Target, the NifU N-terminal domain-containing protein from an Acidobacteriota bacterium: MNQYSETFLDHYRRPRNLGDLVDSDAVAIVHNEICGDVLRVAIAVEPDTEAERRRIIAIRFKAYGCAATIAVASVISEMVVGTRVADIDRIDDDDVVAALDGLPAGRIHAVVLGRAALREAIAQLS

Starting binder, a 63-residue minibinder: PDTRFAREILKFILAGLSDDEHVPAVGSISKKELEVILKVYEENKDNPKIQKKLDKIIKAAQQ

This is the structural model for those sequences.
């Protein structure tokens, strides 16, 4: 844990938006086959006739994985509330790492997984 | 679909691909998901590595 910032440790120890989401609009489950990390993301969006214009109004996650997977999911969940689904890719890997005040290079796979979960959930919106 | 999260975790645990340092962050799990986990727990009662990982998940889900 010495390799991690206080911001990282806060998100790991007190993950935001942990759990289930009642009346979610989409749920994605992704995994990293190399290390066996599993991440589940549920989102709700405000109504709009076009799915891509909808804003994320709530997000919840569950995970089984390393500390980085949990901390990353927590910080991504905070970053995306209020964001349009079409704008999600404007949040890149460096933005997530900066929001955690750094992340060891060997842990970037957690950021890739967290962003993949979000993309997969958005892809399921009808 | 209600049990897919649990089944993905169990797949990696049973294949020996999950790290001993893996932690659950679950809040709660559904009754159906708990039933799936407990069934695998009983089927593997003679495997202490699997039992230890499943114990962590069960404990986290009950908090």
């Amino acid at each position: 844990m010495n390799q991690y910032s206080e911001t990282f440790l806060d998100h790991y120890r007190r993950p935001r938006n942990l759990g289930d989401l009642v009346d979610s609009d989409a749920v994605a489950i992704v995994h990293n086959e190399i290390c066996g990390d599993v991440l589940r993301v549920a989102i709700a969006v405000e109504p709009d006739t076009e799915a891509e214009r909808r804003r994320i109004i709530a997000i919840r996650f569950k995970a089984y994985g390393c500390a980085a997977t949990i901390a990353v999911a927590s910080v991504i969940s905070e970053m995306v509330v209020g964001t349009r689904v079409a704008d999600i890719d404007r949040i890149d890997d460096d933005d997530v790492v900066a929001a955690l005040d750094g992340l060891p290079a060997g842990r970037i796979h957690a950021v890739v997984l967290g962003r993949a979960a979000l993309r997969e959930a958005i892809a399921q919106l009808s | 679909p209600d049990t897919r999260f649990a089944r993905e975790i169990l797949k990696f645990i049973l294949a020996g691909l999950s790290d001993d340092e893996h932690v659950p962050a679950v809040g709660s799990i559904s009754k159906k998901e708990l039933e799936v986990i407990l069934k695998v727990y009983e089927e593997n009662k003679d495997n202490p590595k699997i039992q230890k990982k499943l114990d962590k998940i069960i404990k986290a889900a009950q908090q």

NifU proteins serve as scaffolds on which iron-sulfur clusters are assembled. The site on this one is built mainly from strands. Val27, Ile29 and His31 run along one, Gly36, Asp37, Val38 and Arg40 along another, and Lys62 to Gly65 along a third, with the loop residues Glu33 to Cys35 at one end and the helix residue Ile70 nearby. The surface mixes greasy patches with charged ones.

The binder meets it mostly with its first helix. Phe5, Glu8, Ile9 and Phe12 all reach the target's Val38, while Arg4 rests on Ile29 and Ile13 on Tyr64. A short binder strand, Val23 to Ala25, pairs backbone to backbone with the target's Ala63 and Gly65. His22 hydrogen-bonds to Asp37 and to the backbone of Cys35, and Ile57, from the third helix, touches Tyr64.

The structures are computed, and every verdict on binding is inferred from them; no experiment has tested any of these designs.

## Phenylalanine in place of Ile57

This mutation, in the third helix, is predicted to impair binding, so the starting design remains the working design. Ile57 rests against the target's Tyr64, whereas the phenylalanine makes no lasting contact. The binder's Val23 also loses its touch on Ile70. The larger ring may simply not fit where isoleucine does.

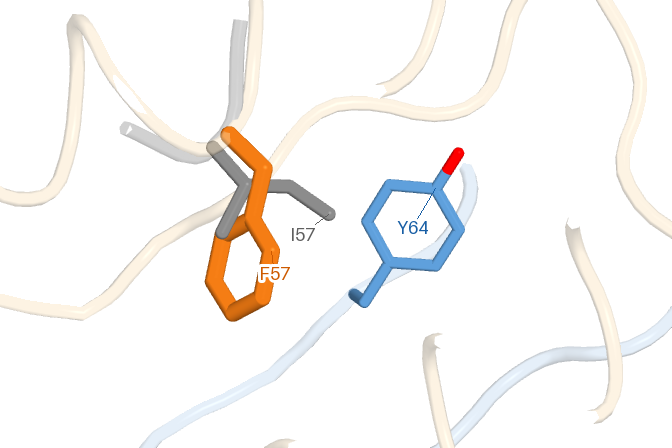
Phenylalanine in place of Ile57, near the target's Tyr64; the old side chain is gray, the new one orange and the target's residues blue. Only one of the repeated predictions is pictured each time, with dashes for its possible hydrogen bonds; the text follows the consensus of the predictions, so the two can differ.

## Glutamine in place of Glu8

The mutation falls in the middle of the first helix, and it is expected to help; the variant becomes the working design. Glu8 packs against the target's Ile29 and Val38 and hydrogen-bonds to His31. Glutamine packs on His31 and Val38 instead, without that hydrogen bond. Losing a charge beside greasy residues probably makes the position easier to bury.

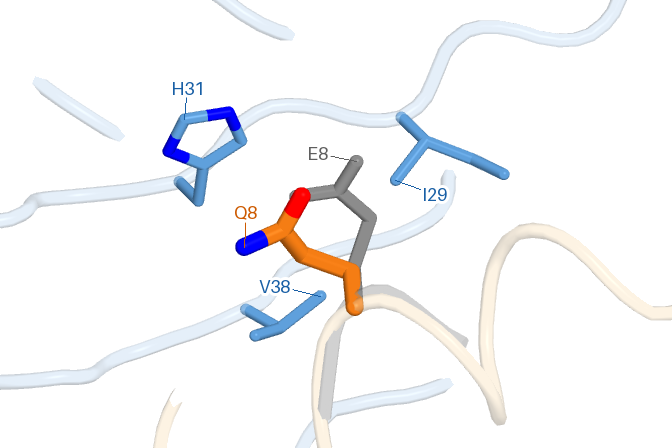
Glutamine in place of Glu8, with the target's Ile29, His31 and Val38.

## Phenylalanine in place of Val23

Val23 opens the binder's short strand, and putting phenylalanine there is predicted to diminish binding. The working design is unchanged. Valine shares backbone hydrogen bonding with the target's Gly65 and packs on Ile70. Phenylalanine keeps Ile70 and adds Tyr12, but the pairing with Gly65 is gone. The ring's bulk may be what disturbs the strand.

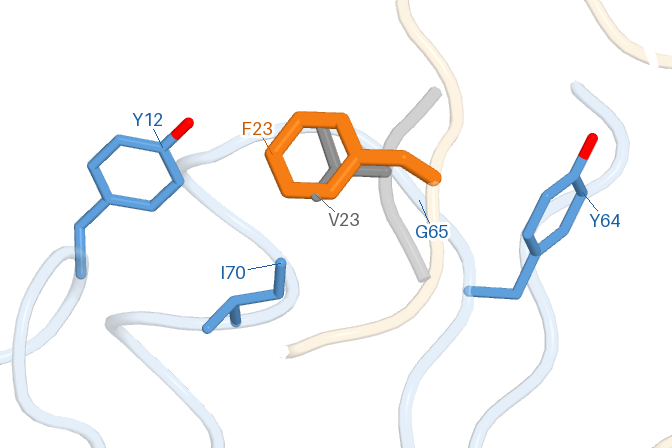
Phenylalanine in place of Val23, with the target's Tyr12, Tyr64, Gly65 and Ile70.

## Methionine in place of Phe12, isoleucine in place of Val26

One mutation is in the first helix, the other in the loop after the strand. Together they are predicted to improve binding, and both are carried forward. Phe12 spreads over the target from His31 to Val38; methionine keeps only His31 and Gly36. Isoleucine at 26 settles on Lys62, which valine only grazes. The contacts do not explain the gain, since more seem lost than won, and the two mutations' shares cannot be separated.

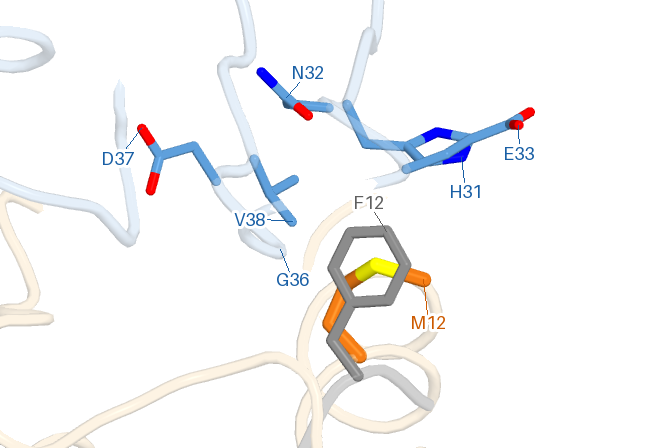
Methionine in place of Phe12, with the target's His31, Asn32, Glu33, Gly36, Asp37 and Val38.

## Tyrosine in place of Asp2, leucine in place of Phe5, leucine in place of Ala25

These mutations touch the binder's first residues, its first helix and its strand. The combination is predicted to impair binding severely, and the working design stands. Before the change, Phe5 covers the target's Val38, Arg40, Lys62 and Ala63, and Ala25 pairs with Ala63 while touching Ile70. Afterward the binder can no longer be placed reliably, so the new contacts cannot be read. Nor can the blame be assigned to one mutation.

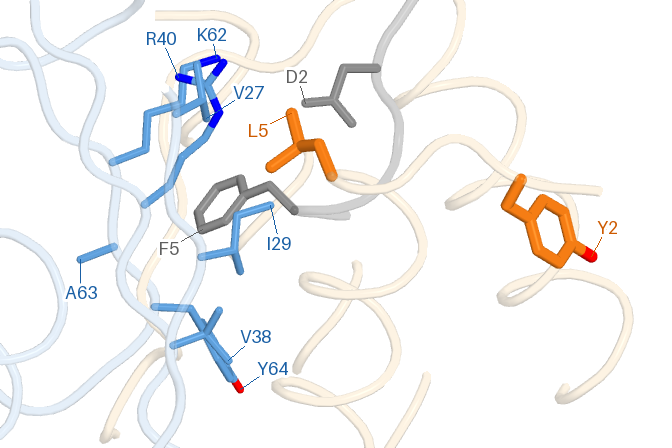
Leucine in place of Phe5 and tyrosine in place of Asp2, laid onto the earlier design's pose, with the target's Val27, Ile29, Val38, Arg40, Lys62, Ala63 and Tyr64.

## Lysine in place of Leu17, glutamate in place of Lys31, leucine in place of Lys53

This set spans the loop after the first helix and the two later helices. It is predicted to boost binding, and all three mutations enter the working design. Leu17 lies loosely near the target's Glu33 to Gly36; lysine there hydrogen-bonds to the backbone of Glu33. Position 31 has no steady contact before or after, and position 53 stays at the edge of Tyr64. Lysine's positive charge near acidic Glu33 is a plausible source of the gain, though no variant isolates it.

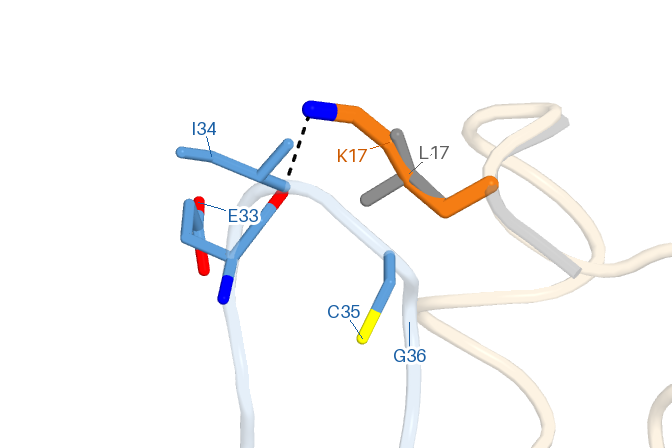
Lysine in place of Leu17, with the target's Glu33, Ile34, Cys35 and Gly36.

## Methionine in place of Arg4

At this position near the start of the first helix, the mutation is predicted to leave binding about the same, and it is not adopted. Arg4 packs on the target's Ile29, while methionine only brushes it. That contact seems to matter little by itself.

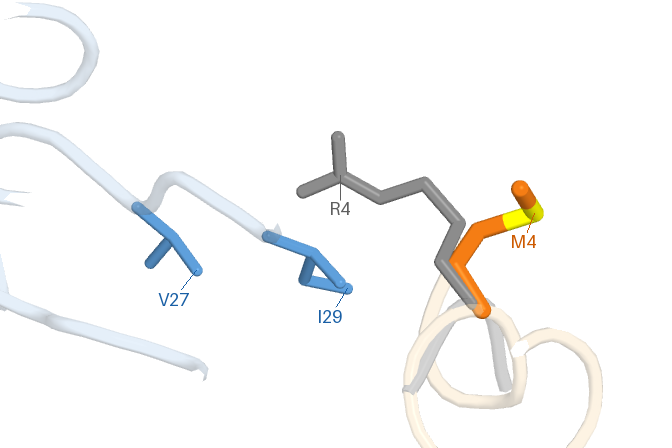
Methionine in place of Arg4, with the target's Val27 and Ile29.

## Asparagine in place of Gln8, valine in place of Ile9, glutamate in place of Met12

All three mutations lie in the first helix, and together they are expected to hurt; the working design is kept. Asparagine holds on to the target's Ile29 but drops His31 and Val38. Valine keeps both of isoleucine's partners, Val38 and Tyr64. Glutamate even adds a hydrogen bond to His31. Asparagine's shorter reach may contribute to the loss, but the mutations cannot be told apart.

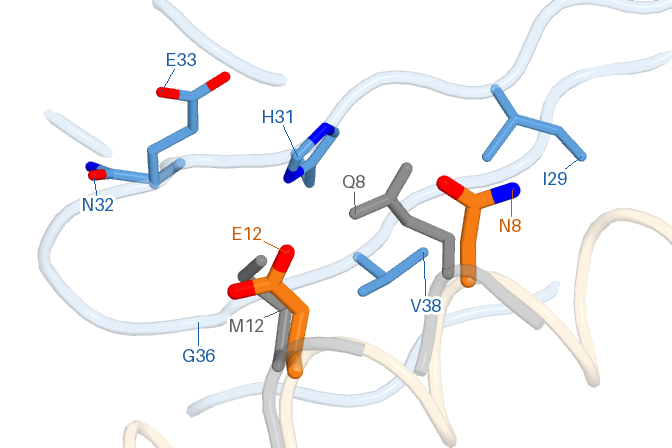
Glutamate in place of Met12 and asparagine in place of Gln8, with the target's Ile29, His31, Asn32, Glu33, Gly36 and Val38.

## Proline in place of Val23, isoleucine in place of Ala25, leucine in place of Ser28

Two of these mutations alter the binder's strand and the third the loop beyond it. As a group they are predicted to diminish binding greatly, and none is kept. The backbone pairing with the target's Gly65 and Ala63 disappears, while the backbone hydrogen bond from position 28 to Lys62 survives. Proline has no backbone N-H to give, which probably weakens the strand, although isoleucine at 25 may share the blame.

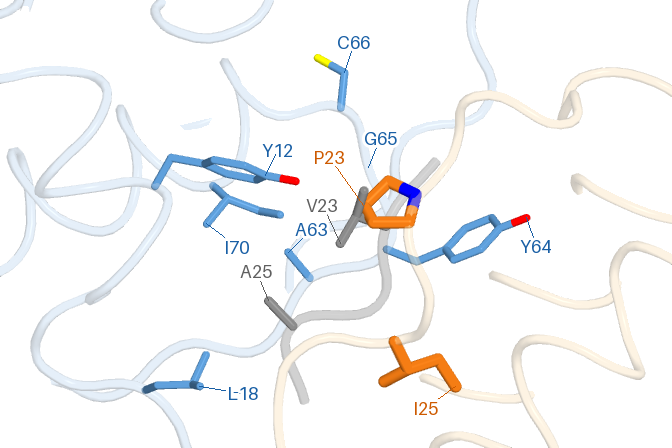
Proline in place of Val23 and isoleucine in place of Ala25, with the target's Tyr12, Leu18, Ala63, Tyr64, Gly65, Cys66 and Ile70.

## Glutamate in place of Val23

Here the same strand position takes a charged side chain, and predicted binding hardly moves. The working design stays. Glutamate gives up valine's packing on the target's Ile70 but retains the backbone pairing with Gly65. The pairing may therefore count for more than the side chain.

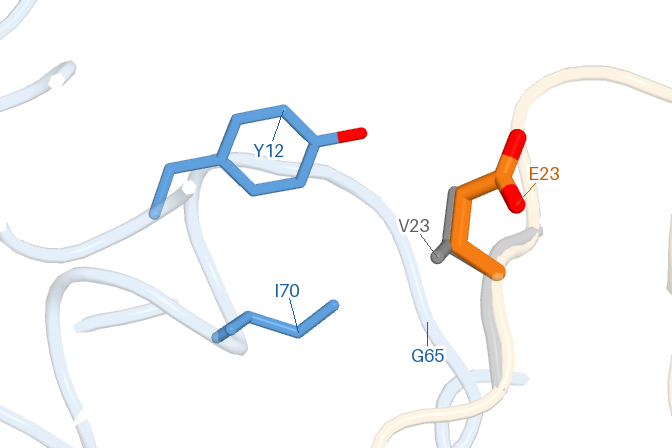
Glutamate in place of Val23, with the target's Tyr12, Gly65 and Ile70.

## Lysine in place of Ile9

This mutation, midway along the first helix, is predicted to impair binding drastically, and it is rejected. Ile9 packs between the target's Val38 and Tyr64. With lysine, the model finds no dependable placement for the binder. A charge buried in a greasy contact is the likely cause.

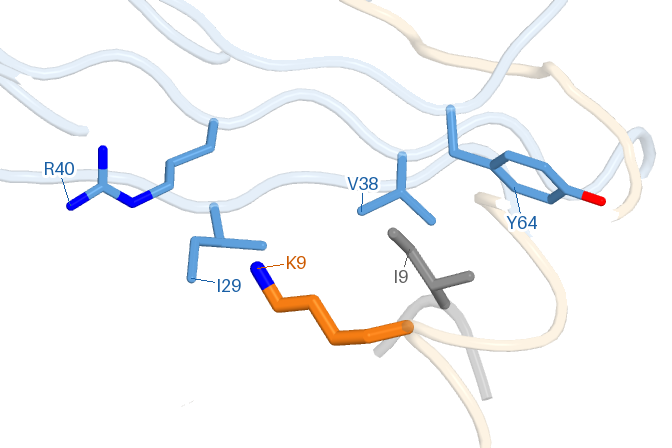
Lysine in place of Ile9, laid onto the earlier design's pose, with the target's Ile29, Val38, Arg40 and Tyr64.

## Lysine in place of Glu33

Glu33 sits in the binder's second helix, at the margin of the interface, and reversing its charge is expected to hurt badly. The working design is unchanged. Glutamate comes just within reach of the target's Lys62; with lysine the predicted placement becomes unreliable. Repulsion between like charges is a reasonable suspect.

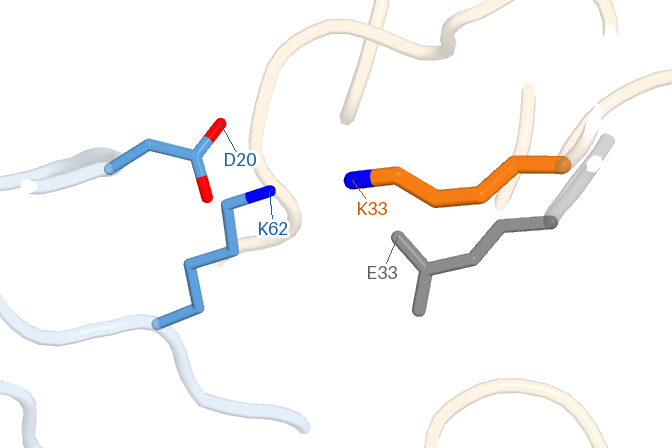
Lysine in place of Glu33, laid onto the earlier design's pose, with the target's Asp20 and Lys62.

## Arginine in place of Phe5

The mutation, near the start of the first helix, is predicted to diminish binding severely, so phenylalanine stays. Phe5 packs over the target's Val38, Arg40, Lys62 and Ala63. Arginine leaves no trustworthy pose. It would bring a positive charge close to two others, which probably repel it.

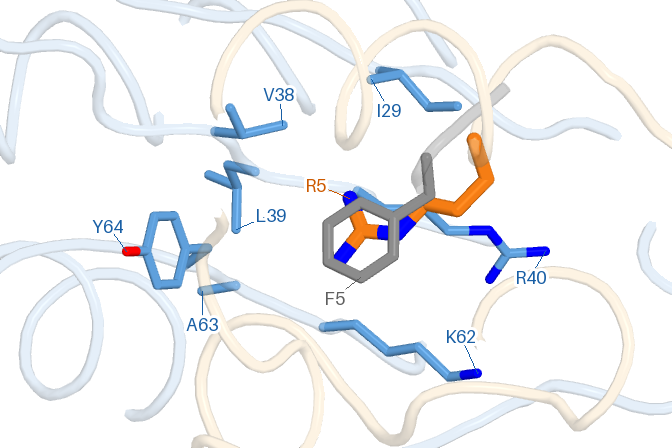
Arginine in place of Phe5, laid onto the earlier design's pose, with the target's Ile29, Val38, Leu39, Arg40, Lys62, Ala63 and Tyr64.

## Methionine in place of Val23

With methionine at the head of the strand, binding is predicted to be about as good as before, and the working design is retained. The backbone pairing with the target's Gly65 persists, while the contact with Ile70 goes. As with glutamate here, losing that side-chain contact appears tolerable.

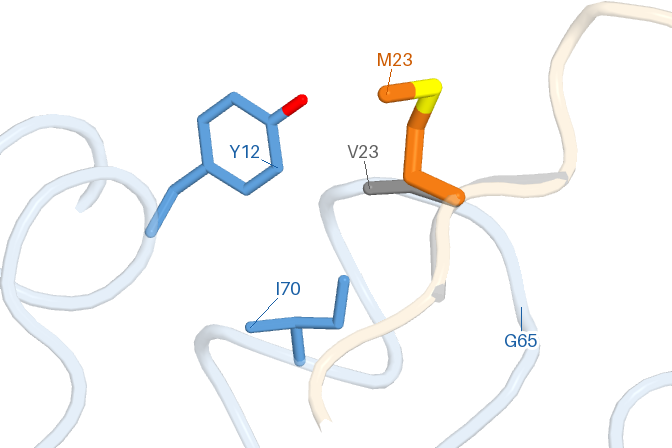
Methionine in place of Val23, with the target's Tyr12, Gly65 and Ile70.

## Tyrosine in place of Glu33

This second mutation at position 33 is predicted to impair binding greatly, and it is set aside. Tyrosine shifts from the edge of the target's Lys62 to the edge of Arg40. Like lysine, it removes the negative charge beside these basic residues, which may be the common fault.

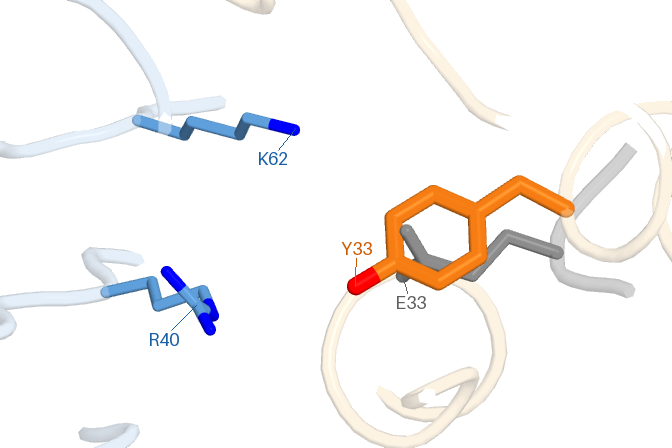
Tyrosine in place of Glu33, with the target's Arg40 and Lys62.

## Valine in place of Ile26, arginine in place of Gly27, glutamate in place of Ile29

Three neighbors in the loop after the strand change at once, and the result is expected to hurt a great deal. The working design keeps its own loop. Valine packs on the target's Lys62 and arginine on Leu18, yet Ser28 loses its backbone hydrogen bond to Lys62. That loss may contribute, but the mutations remain entangled.

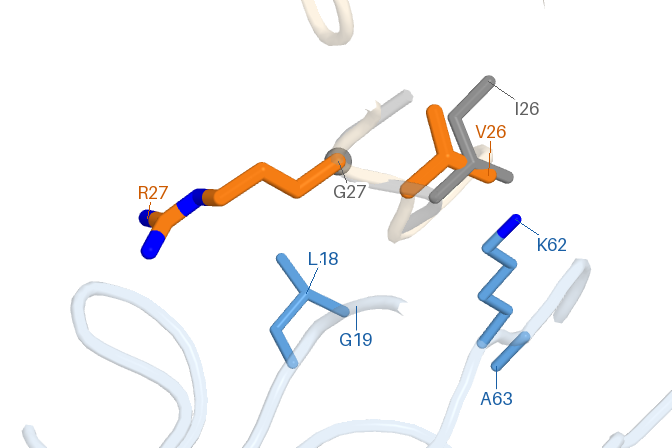
Valine in place of Ile26 and arginine in place of Gly27, with the target's Leu18, Gly19, Lys62 and Ala63.

## Tyrosine in place of Leu53

In the third helix, this mutation is predicted to make no real difference, and leucine remains. Both side chains only skim the target's Tyr64. Ser18 gains a hydrogen bond to Tyr64, without visible benefit. A position this peripheral probably has little influence.

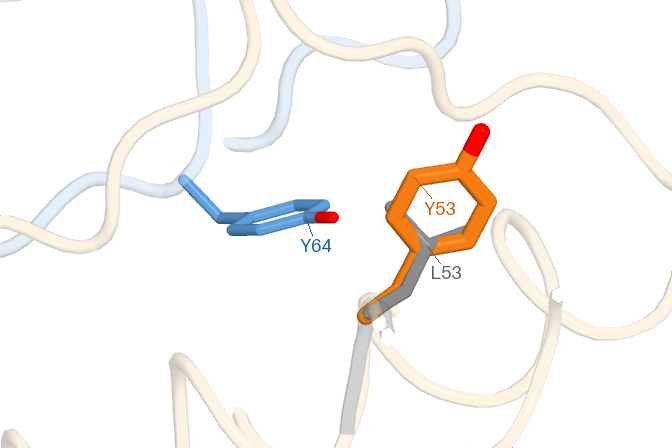
Tyrosine in place of Leu53, with the target's Tyr64.

## Valine in place of Phe5, phenylalanine in place of Lys17

One mutation trims the first helix and the other enlarges the loop after it. The pair is predicted to diminish binding strongly, and neither is adopted. Valine keeps the target's Arg40 and Lys62 but loses Val38 and Ala63. Phenylalanine at 17 packs on Ile34, Cys35 and Gly36, but lysine's hydrogen bond to the Glu33 backbone is lost. Valine may be too small to fill Phe5's place, though the pair cannot be separated.

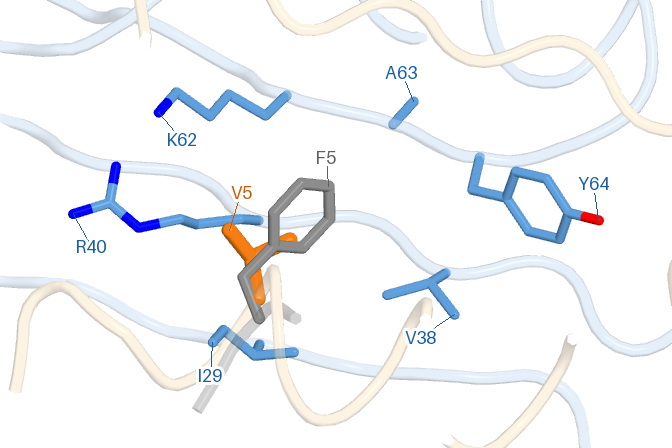
Valine in place of Phe5, with the target's Ile29, Val38, Arg40, Lys62, Ala63 and Tyr64.

## Asparagine in place of Gln8, asparagine in place of Ala25

These mutations, in the first helix and the strand, are together predicted to impair binding, and the working design holds. Asparagine at 8 hydrogen-bonds to the target's His31, and asparagine at 25 keeps both the pairing with Ala63 and the contact with Ile70. Elsewhere, Lys17 loses its hydrogen bond to the Glu33 backbone. The contacts at the mutated positions do not account for the decline.

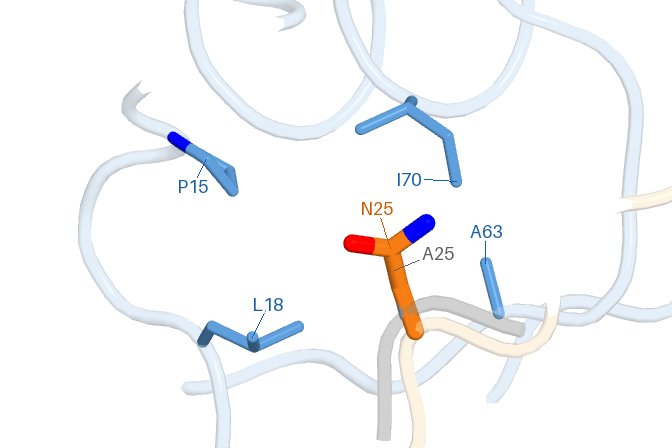
Asparagine in place of Ala25, with the target's Pro15, Leu18, Ala63 and Ile70.

The best design overall is the working design that carries Gln8, Met12, Lys17, Ile26, Glu31 and Leu53, and it is predicted to bind far better than the starting one: PDTRFARQILKMILAGKSDDEHVPAIGSISEKELEVILKVYEENKDNPKIQKLLDKIIKAAQQ

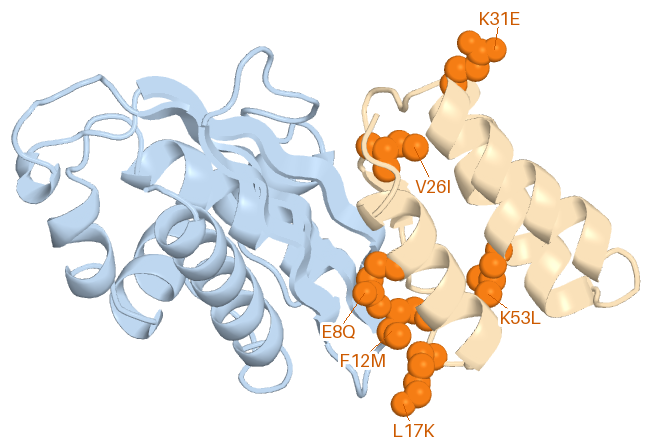
The whole final complex, with the target in pale blue, the binder in pale orange, and the side chains that differ from the start as orange spheres.

## What this target wants from a binder

The predictions favor a greasy first helix against the target's Val38 and Tyr64. Position 9 needs an uncharged, greasy side chain. Position 5 favors phenylalanine: arginine alone fares very badly, and leucine and valine do too, though only in company. At position 8, glutamine is preferred to glutamate, while asparagine appears only in losing combinations. Methionine at 12 comes with a gain, but its own share is unknown.

The binder's strand should keep its backbone pairing with Ala63 and Gly65. Position 23 tolerates glutamate or methionine, which preserve the pairing, but not phenylalanine, and proline is a poor prospect. Alanine at 25 is the safest choice, since every larger replacement comes in a losing combination.

Around the rim, charge seems to matter. A negative side chain at 33 suits the neighborhood of Lys62 and Arg40, and lysine at 17 is promising beside Glu33. Isoleucine at 57 is better left alone, while positions 4 and 53 leave more freedom. Above all, the predictions advise against burying positive charge in the greasy center, disrupting the strand, or judging a mutation by how many contacts it adds.